The target is Caffeine-induced death protein 2 from Agaricomycetes, possibly a single domain of it.

Target sequence: MPPKSPVLGSLAVQAPSLTPQIVHVSPSTCHNLSLFKELMKEYRRLDDTITMRLNRTNAQFRDRDRLGTGGKGSVQDQTCMYIWKELVENWKRRTDVIEYCVGVVDQSMEQKRQALGEKVGDPVEQRKIQGDLFADEVKRNQVHNELSVEKIVRQRSLDAFSSRCRYFEPPLTDAEARKWWDEAHSRS

Starting minibinder sequence: NSSSKKKLVITITLRTPEYLKELLKNKIPGISEEDIEEIAEILSGDGEEDYTIDSKFEEEEEEE

All structures and binding outcomes here are computed predictions, not measurements.

The first variant pairs E41->Y with L43->E in the binder's second helix, and predicted binding is essentially unchanged. Y41 only grazes target Q60. L43 lies against target T79 and Y82, while E43 keeps Y82 and trades T79 for a salt bridge with target R53. Gains and losses may cancel, and the starting design remains the current lead.

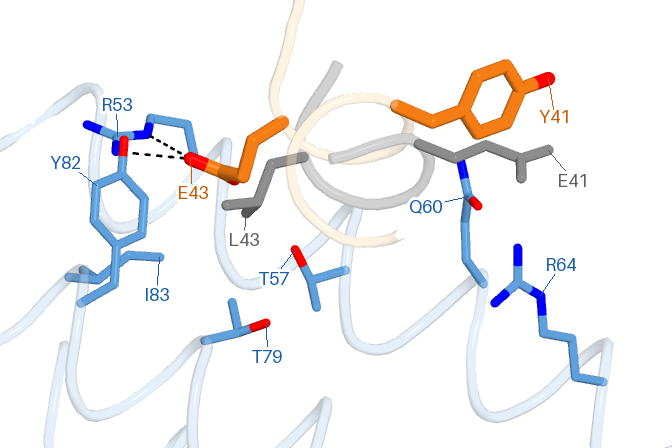
L43->E and E41->Y near target R53, Q60, T79 and Y82, with old side chains gray, new ones orange and target residues blue. Only one of the repeated predictions is pictured each time, with dashes for its possible hydrogen bonds; some don't hold up in repeat predictions, and the text doesn't count them.

I28->V, in the loop after the binder's first helix, is predicted to weaken binding and is dropped. Isoleucine rests against target Q78, M81 and Y82, whereas the valine variant cannot be placed reliably on the target. One methyl group fewer may leave this patch underfilled.

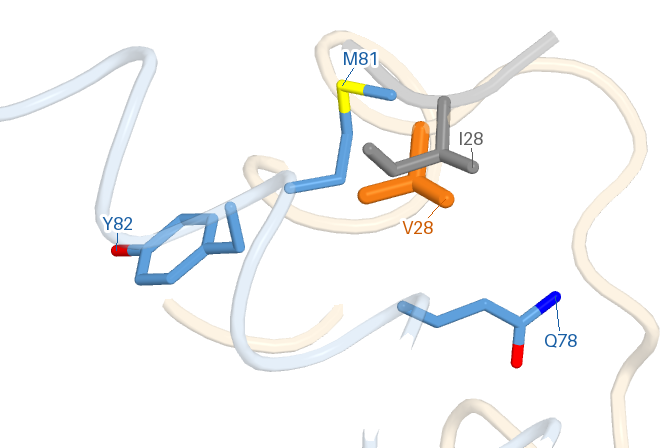
I28->V beside target Q78, M81 and Y82.

The calculation favors K27->Y in the first helix together with D35->N in the second. Y27 gives up the lysine's salt bridge with target E89 and lies against target Y82, K85 and E86. N35 hydrogen-bonds to target S74 and Q78, which the aspartate only brushes. A broad ring and an amide able to donate hydrogen bonds could each help, and both enter the current lead.

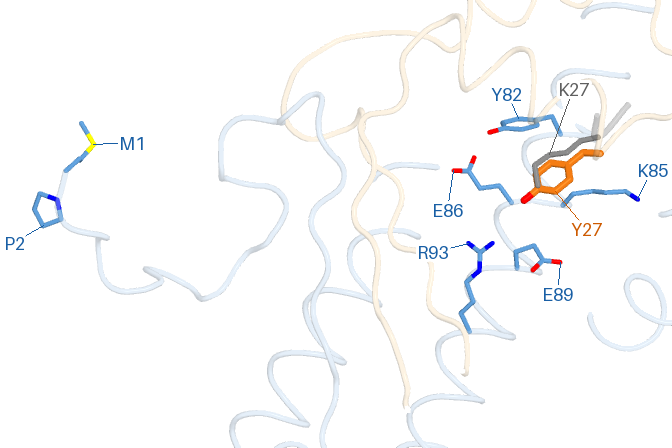
K27->Y among target Y82, K85, E86 and E89.

Combining I31->F in the loop between the helices with D54->N in the second strand is predicted to weaken binding greatly. In the current lead, I31 touches target Q78 and D54 forms a salt bridge with target R93. The variant has no dependable bound structure, so a bulky ring cannot be separated from a lost charge as the cause. Neither replacement is kept.

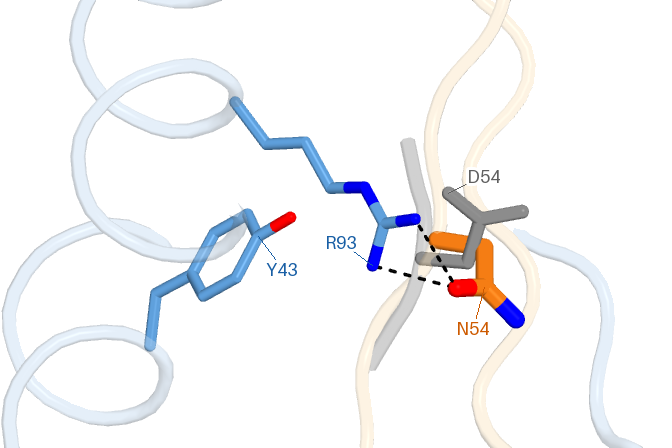
D54->N near target Y43 and R93.

L14->F in the first strand with I39->Y in the second helix is strongly disfavored by the calculation and set aside. L14 contacts target P16, and I39 nestles among target V75, Q78 and T79. An aromatic ring might crowd either site, but the variant's placement is too uncertain to tell.

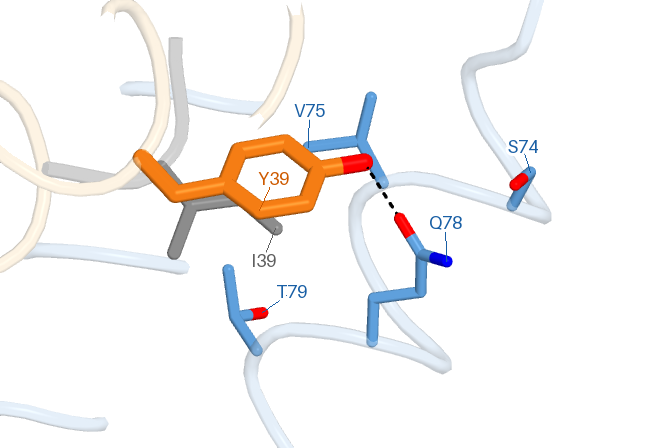
I39->Y beside target S74, V75, Q78 and T79.

S3->Y, near the binder's N terminus, leaves predicted binding about level. Serine just reaches target G103, while tyrosine lies against both G103 and target Y100. The extra contact brings no clear benefit, and the current lead stands.

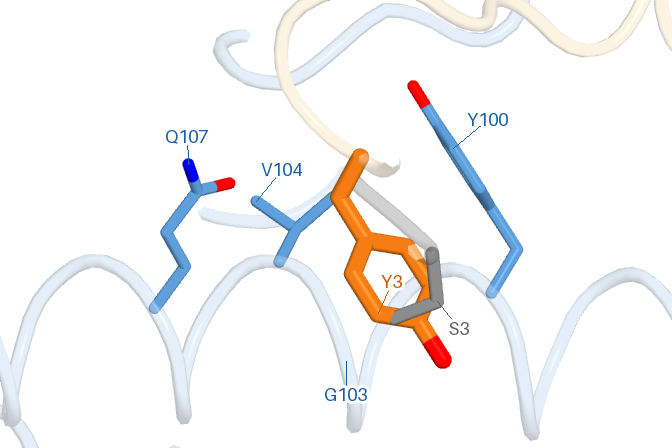
S3->Y near target Y100, G103, V104 and Q107.

With L8->F in the first strand and D54->Q in the second, the calculation shows no preference, so neither is adopted. F8 preserves the backbone pairing with target V25 and the contacts with target V97 and Y100, and adds target D96. Q54 loses the salt bridge to target R93. Either that bridge is dispensable or the larger ring compensates for it.

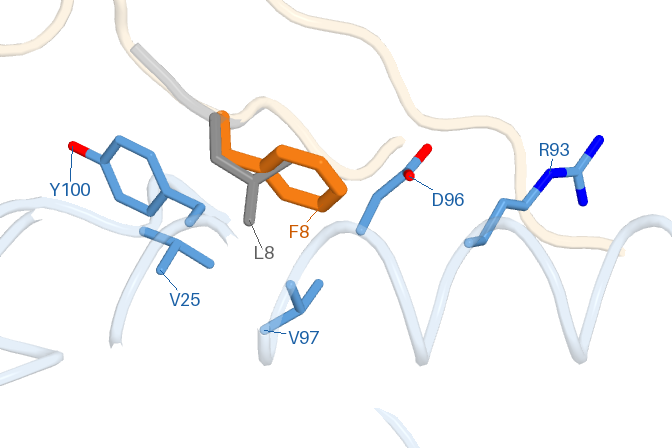
L8->F among target V25, D96, V97 and Y100.

I31->T in the loop and S55->V in the second strand make little difference to predicted binding. T31 still touches target Q78, suggesting that a smaller branched side chain can fit there. V55 extends the serine's contact with target Y43 to R93 and V97, while binder I42 loses target Q60. The current lead is unchanged.

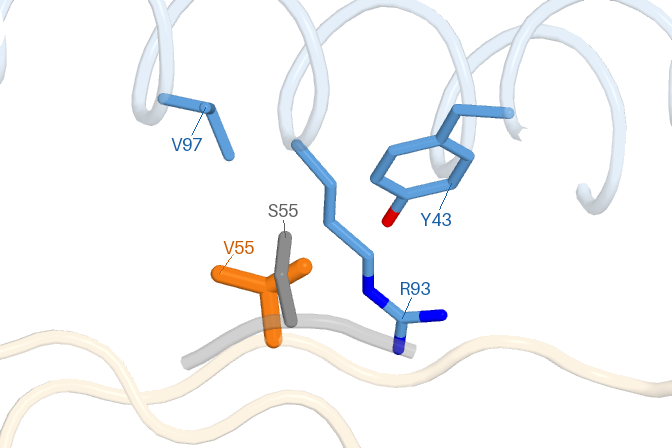
S55->V beside target Y43, R93 and V97.

E38->L, in the second helix, is neutral in the calculation and is not retained. Leucine keeps the glutamate's contacts with target R64 and V75 but cannot form its salt bridge with R64. That charge pair therefore seems inessential.

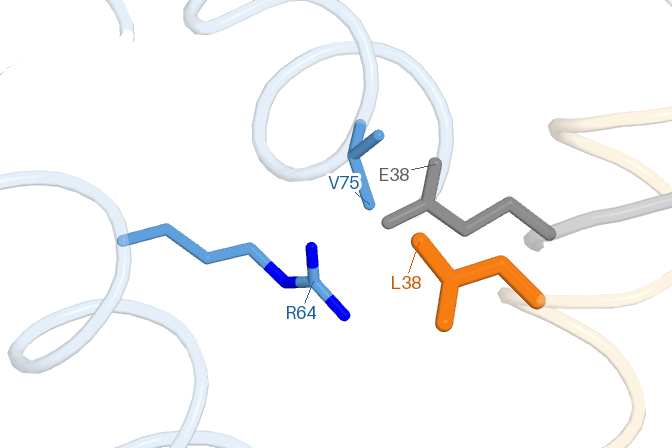
E38->L next to target R64 and V75.

S3->Y returns alongside L8->I, and the pair is predicted to strengthen binding. Y3 now lies against target Y100, G103 and V104, with a backbone hydrogen bond to target Q107. I8 keeps the backbone pairing with target V25 and the contacts with V97 and Y100, though its side chain leaves V25. Since S3->Y alone is neutral, the gain appears to need I8, whose beta-branched shape suits a strand and may help seat the neighboring terminus. Both join the current lead.

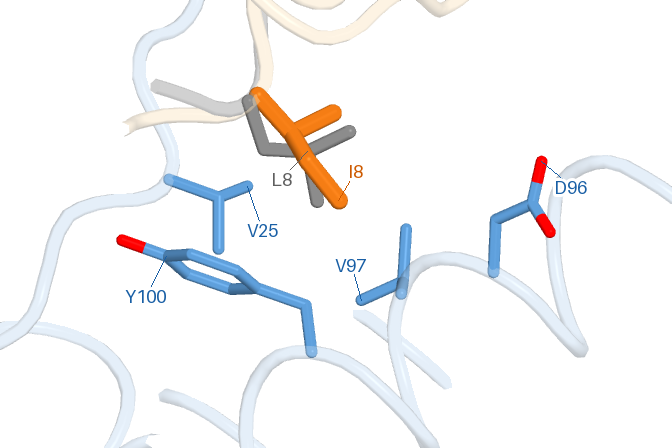
L8->I among target V25, D96, V97 and Y100.

The calculation disfavors I12->N in the first strand combined with I31->L in the loop, and both are discarded. N12 still pairs with the backbone of target Q21 and now touches that residue's side as well, while L31 stays against target Q78. Elsewhere, binder N35 loses its hydrogen bond to target S74, and binder S55 and F57 lose target R93 and D96, respectively. Asparagine's poor fit to strands could matter, but the contacts do not identify the cause.

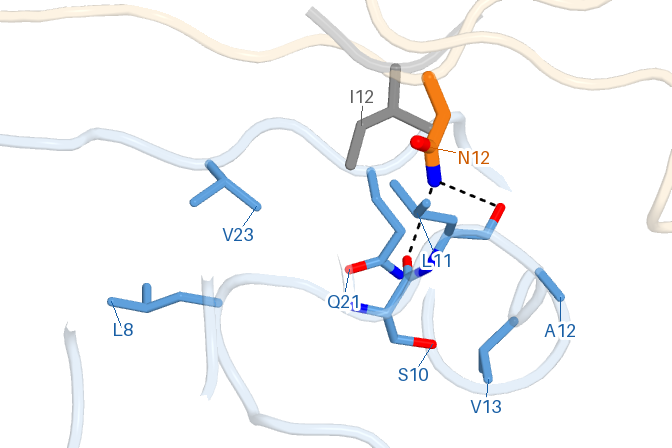
I12->N near target V13, Q21 and V23.

Predicted binding holds steady with I12->V and the loop replacement E49->K. V12 maintains the backbone pairing with target Q21, as expected of a good strand former. K49 gives up the glutamate's contact with target T49 and finds no lasting partner, apparently at little cost. Neither is carried forward.

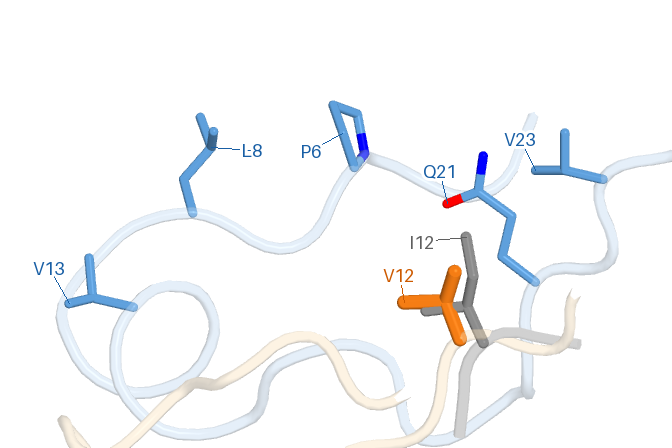
I12->V near target V13, Q21 and V23.

Y27->W in the first helix, with D50->N in the loop before the second strand, is neither favored nor disfavored. W27 covers target Y82 and K85 as tyrosine does and adds target E86, but lacks the backbone hydrogen bond to K85. N50 loses the salt bridge with target R53. The larger ring may offset this, or both changes may be minor, and the current lead stays.

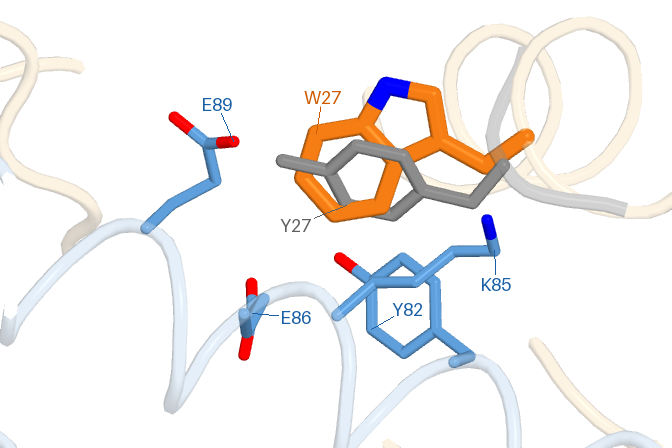
Y27->W beside target Y82, K85, E86 and E89.

P17->K in the first helix and D54->E in the second strand have no appreciable predicted effect and are left out. Neither proline nor lysine at 17 engages the target consistently. E54 still touches target R93 but no longer forms the salt bridge, another sign that the binder can do without it.

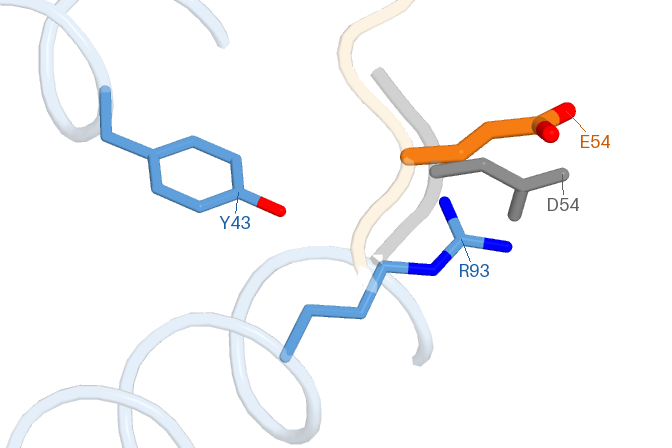
D54->E near target Y43 and R93.

L24->K, in the first helix, is predicted to weaken binding sharply and is rejected. Both side chains contact target Y82, but lysine brings a positive charge close to target R93. Binder L23 also loses Y82, and binder I53 loses its backbone hydrogen bond to R93. Charge repulsion at a site suited to a nonpolar residue probably disturbs the surrounding interface.

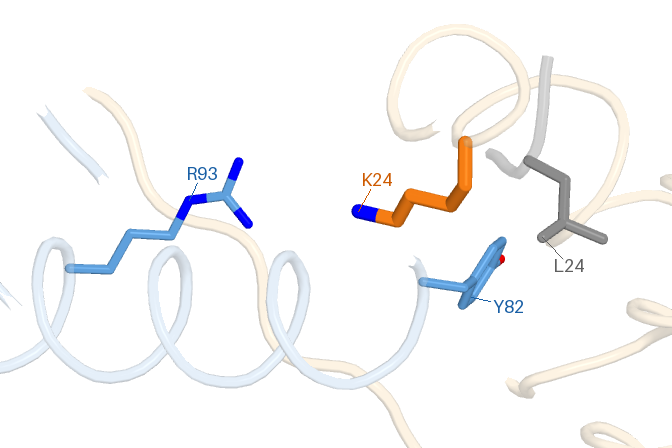
L24->K near target Y82 and R93, with the old binder overlaid on the new pose.

Two first-strand replacements, I12->L and L14->P, are together favored by the calculation. L12 retains the backbone pairing with target Q21 and adds side-chain contact there. Where L14 only skims target S17, P14 sits against target L18 and T19. Binder I42 and L43 also gain backbone hydrogen bonds to target R56 and R53, although binder Y27 and N35 lose their bonds to target K85 and S74. Proline may shape the end of the strand to fit the target loop, but its share of the gain is unknown. This variant becomes the current lead.

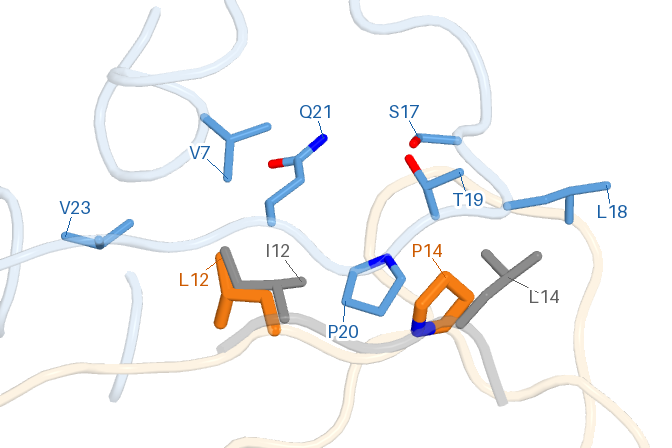
I12->L and L14->P along target S17, L18, T19, Q21 and V23.

L23->K, in the first helix, leaves predicted binding much as it is and is not kept. Lysine still lies against target Y82, presumably through its hydrocarbon stem. Unlike K24, it brings no charge close to target R93, which may explain the difference between these neighbors.

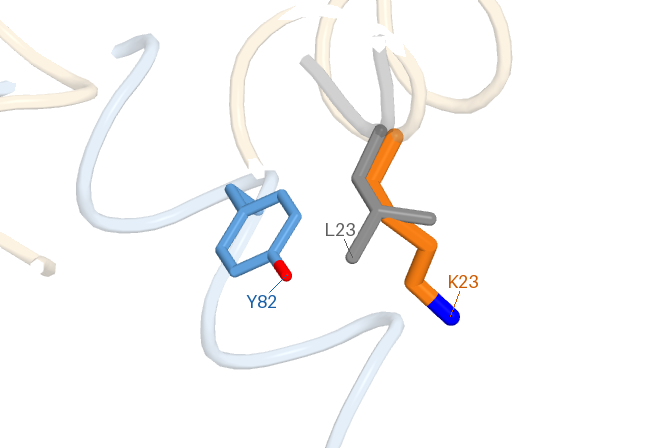
L23->K beside target Y82.

I10->L, in the first strand, is predicted to strengthen binding and enters the current lead. L10 keeps the backbone pairing with target V23 and the side-chain contacts with V23 and V25, but no longer reaches target L39 or Y43. Elsewhere, binder Y51 gains target L46, and binder R15 is no longer close to the like charge of target R53. The replacement is responsible for the gain, but its own contacts do not explain why.

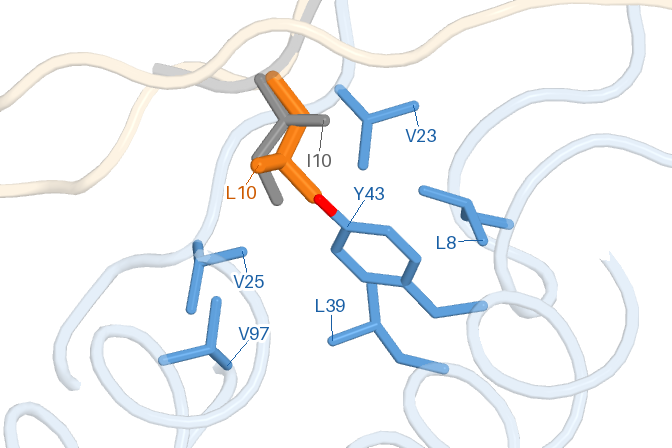
I10->L among target V23, V25, L39 and Y43.

The best design overall carries S3->Y, L8->I, I10->L, I12->L, L14->P, K27->Y and D35->N. It is predicted to bind far more strongly than the starting design, and its interface is modelled with confidence.

Final sequence: NSYSKKKIVLTLTPRTPEYLKELLKNYIPGISEENIEEIAEILSGDGEEDYTIDSKFEEEEEEE

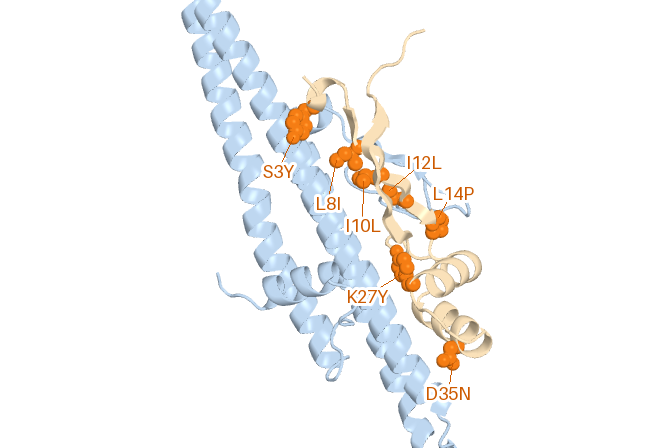
The whole final complex, with the target pale blue, the binder pale orange and side chains that differ from the start as orange spheres.

The predictions favor a binder whose first strand pairs with target Q21, V23 and V25 and carries aliphatic side chains: isoleucine at binder position 8, facing target V97 and Y100, and leucine at 10 and 12. Tyrosine at 3, against target Y100 to V104, is favored in company with I8. Proline at 14, against target L18 and T19, is favored in company with L12.

On the target's helical face, Y82 is the hub, contacted by binder L23, L24, Y27, I28 and L43. The calculation supports leucine at 24, isoleucine at 28 and an aromatic ring at 27. Around target Q78, the favored design has isoleucines at binder positions 31 and 39 and a hydrogen-bonding amide at 35. The binder's second strand adds nonpolar contacts, with I53 against target Y43 and L46 and F57 against target Y100. The salt bridges from binder positions 38, 50 and 54 appear negotiable, since each is lost in some variant without a net predicted penalty.

The predictions argue most directly against a positive charge at binder position 24, near target R93, and against shortening I28 to valine. Aromatic rings at 14, 31 and 39 and asparagine at 12 or 54 also warrant caution, though each is disfavored only as part of a pair.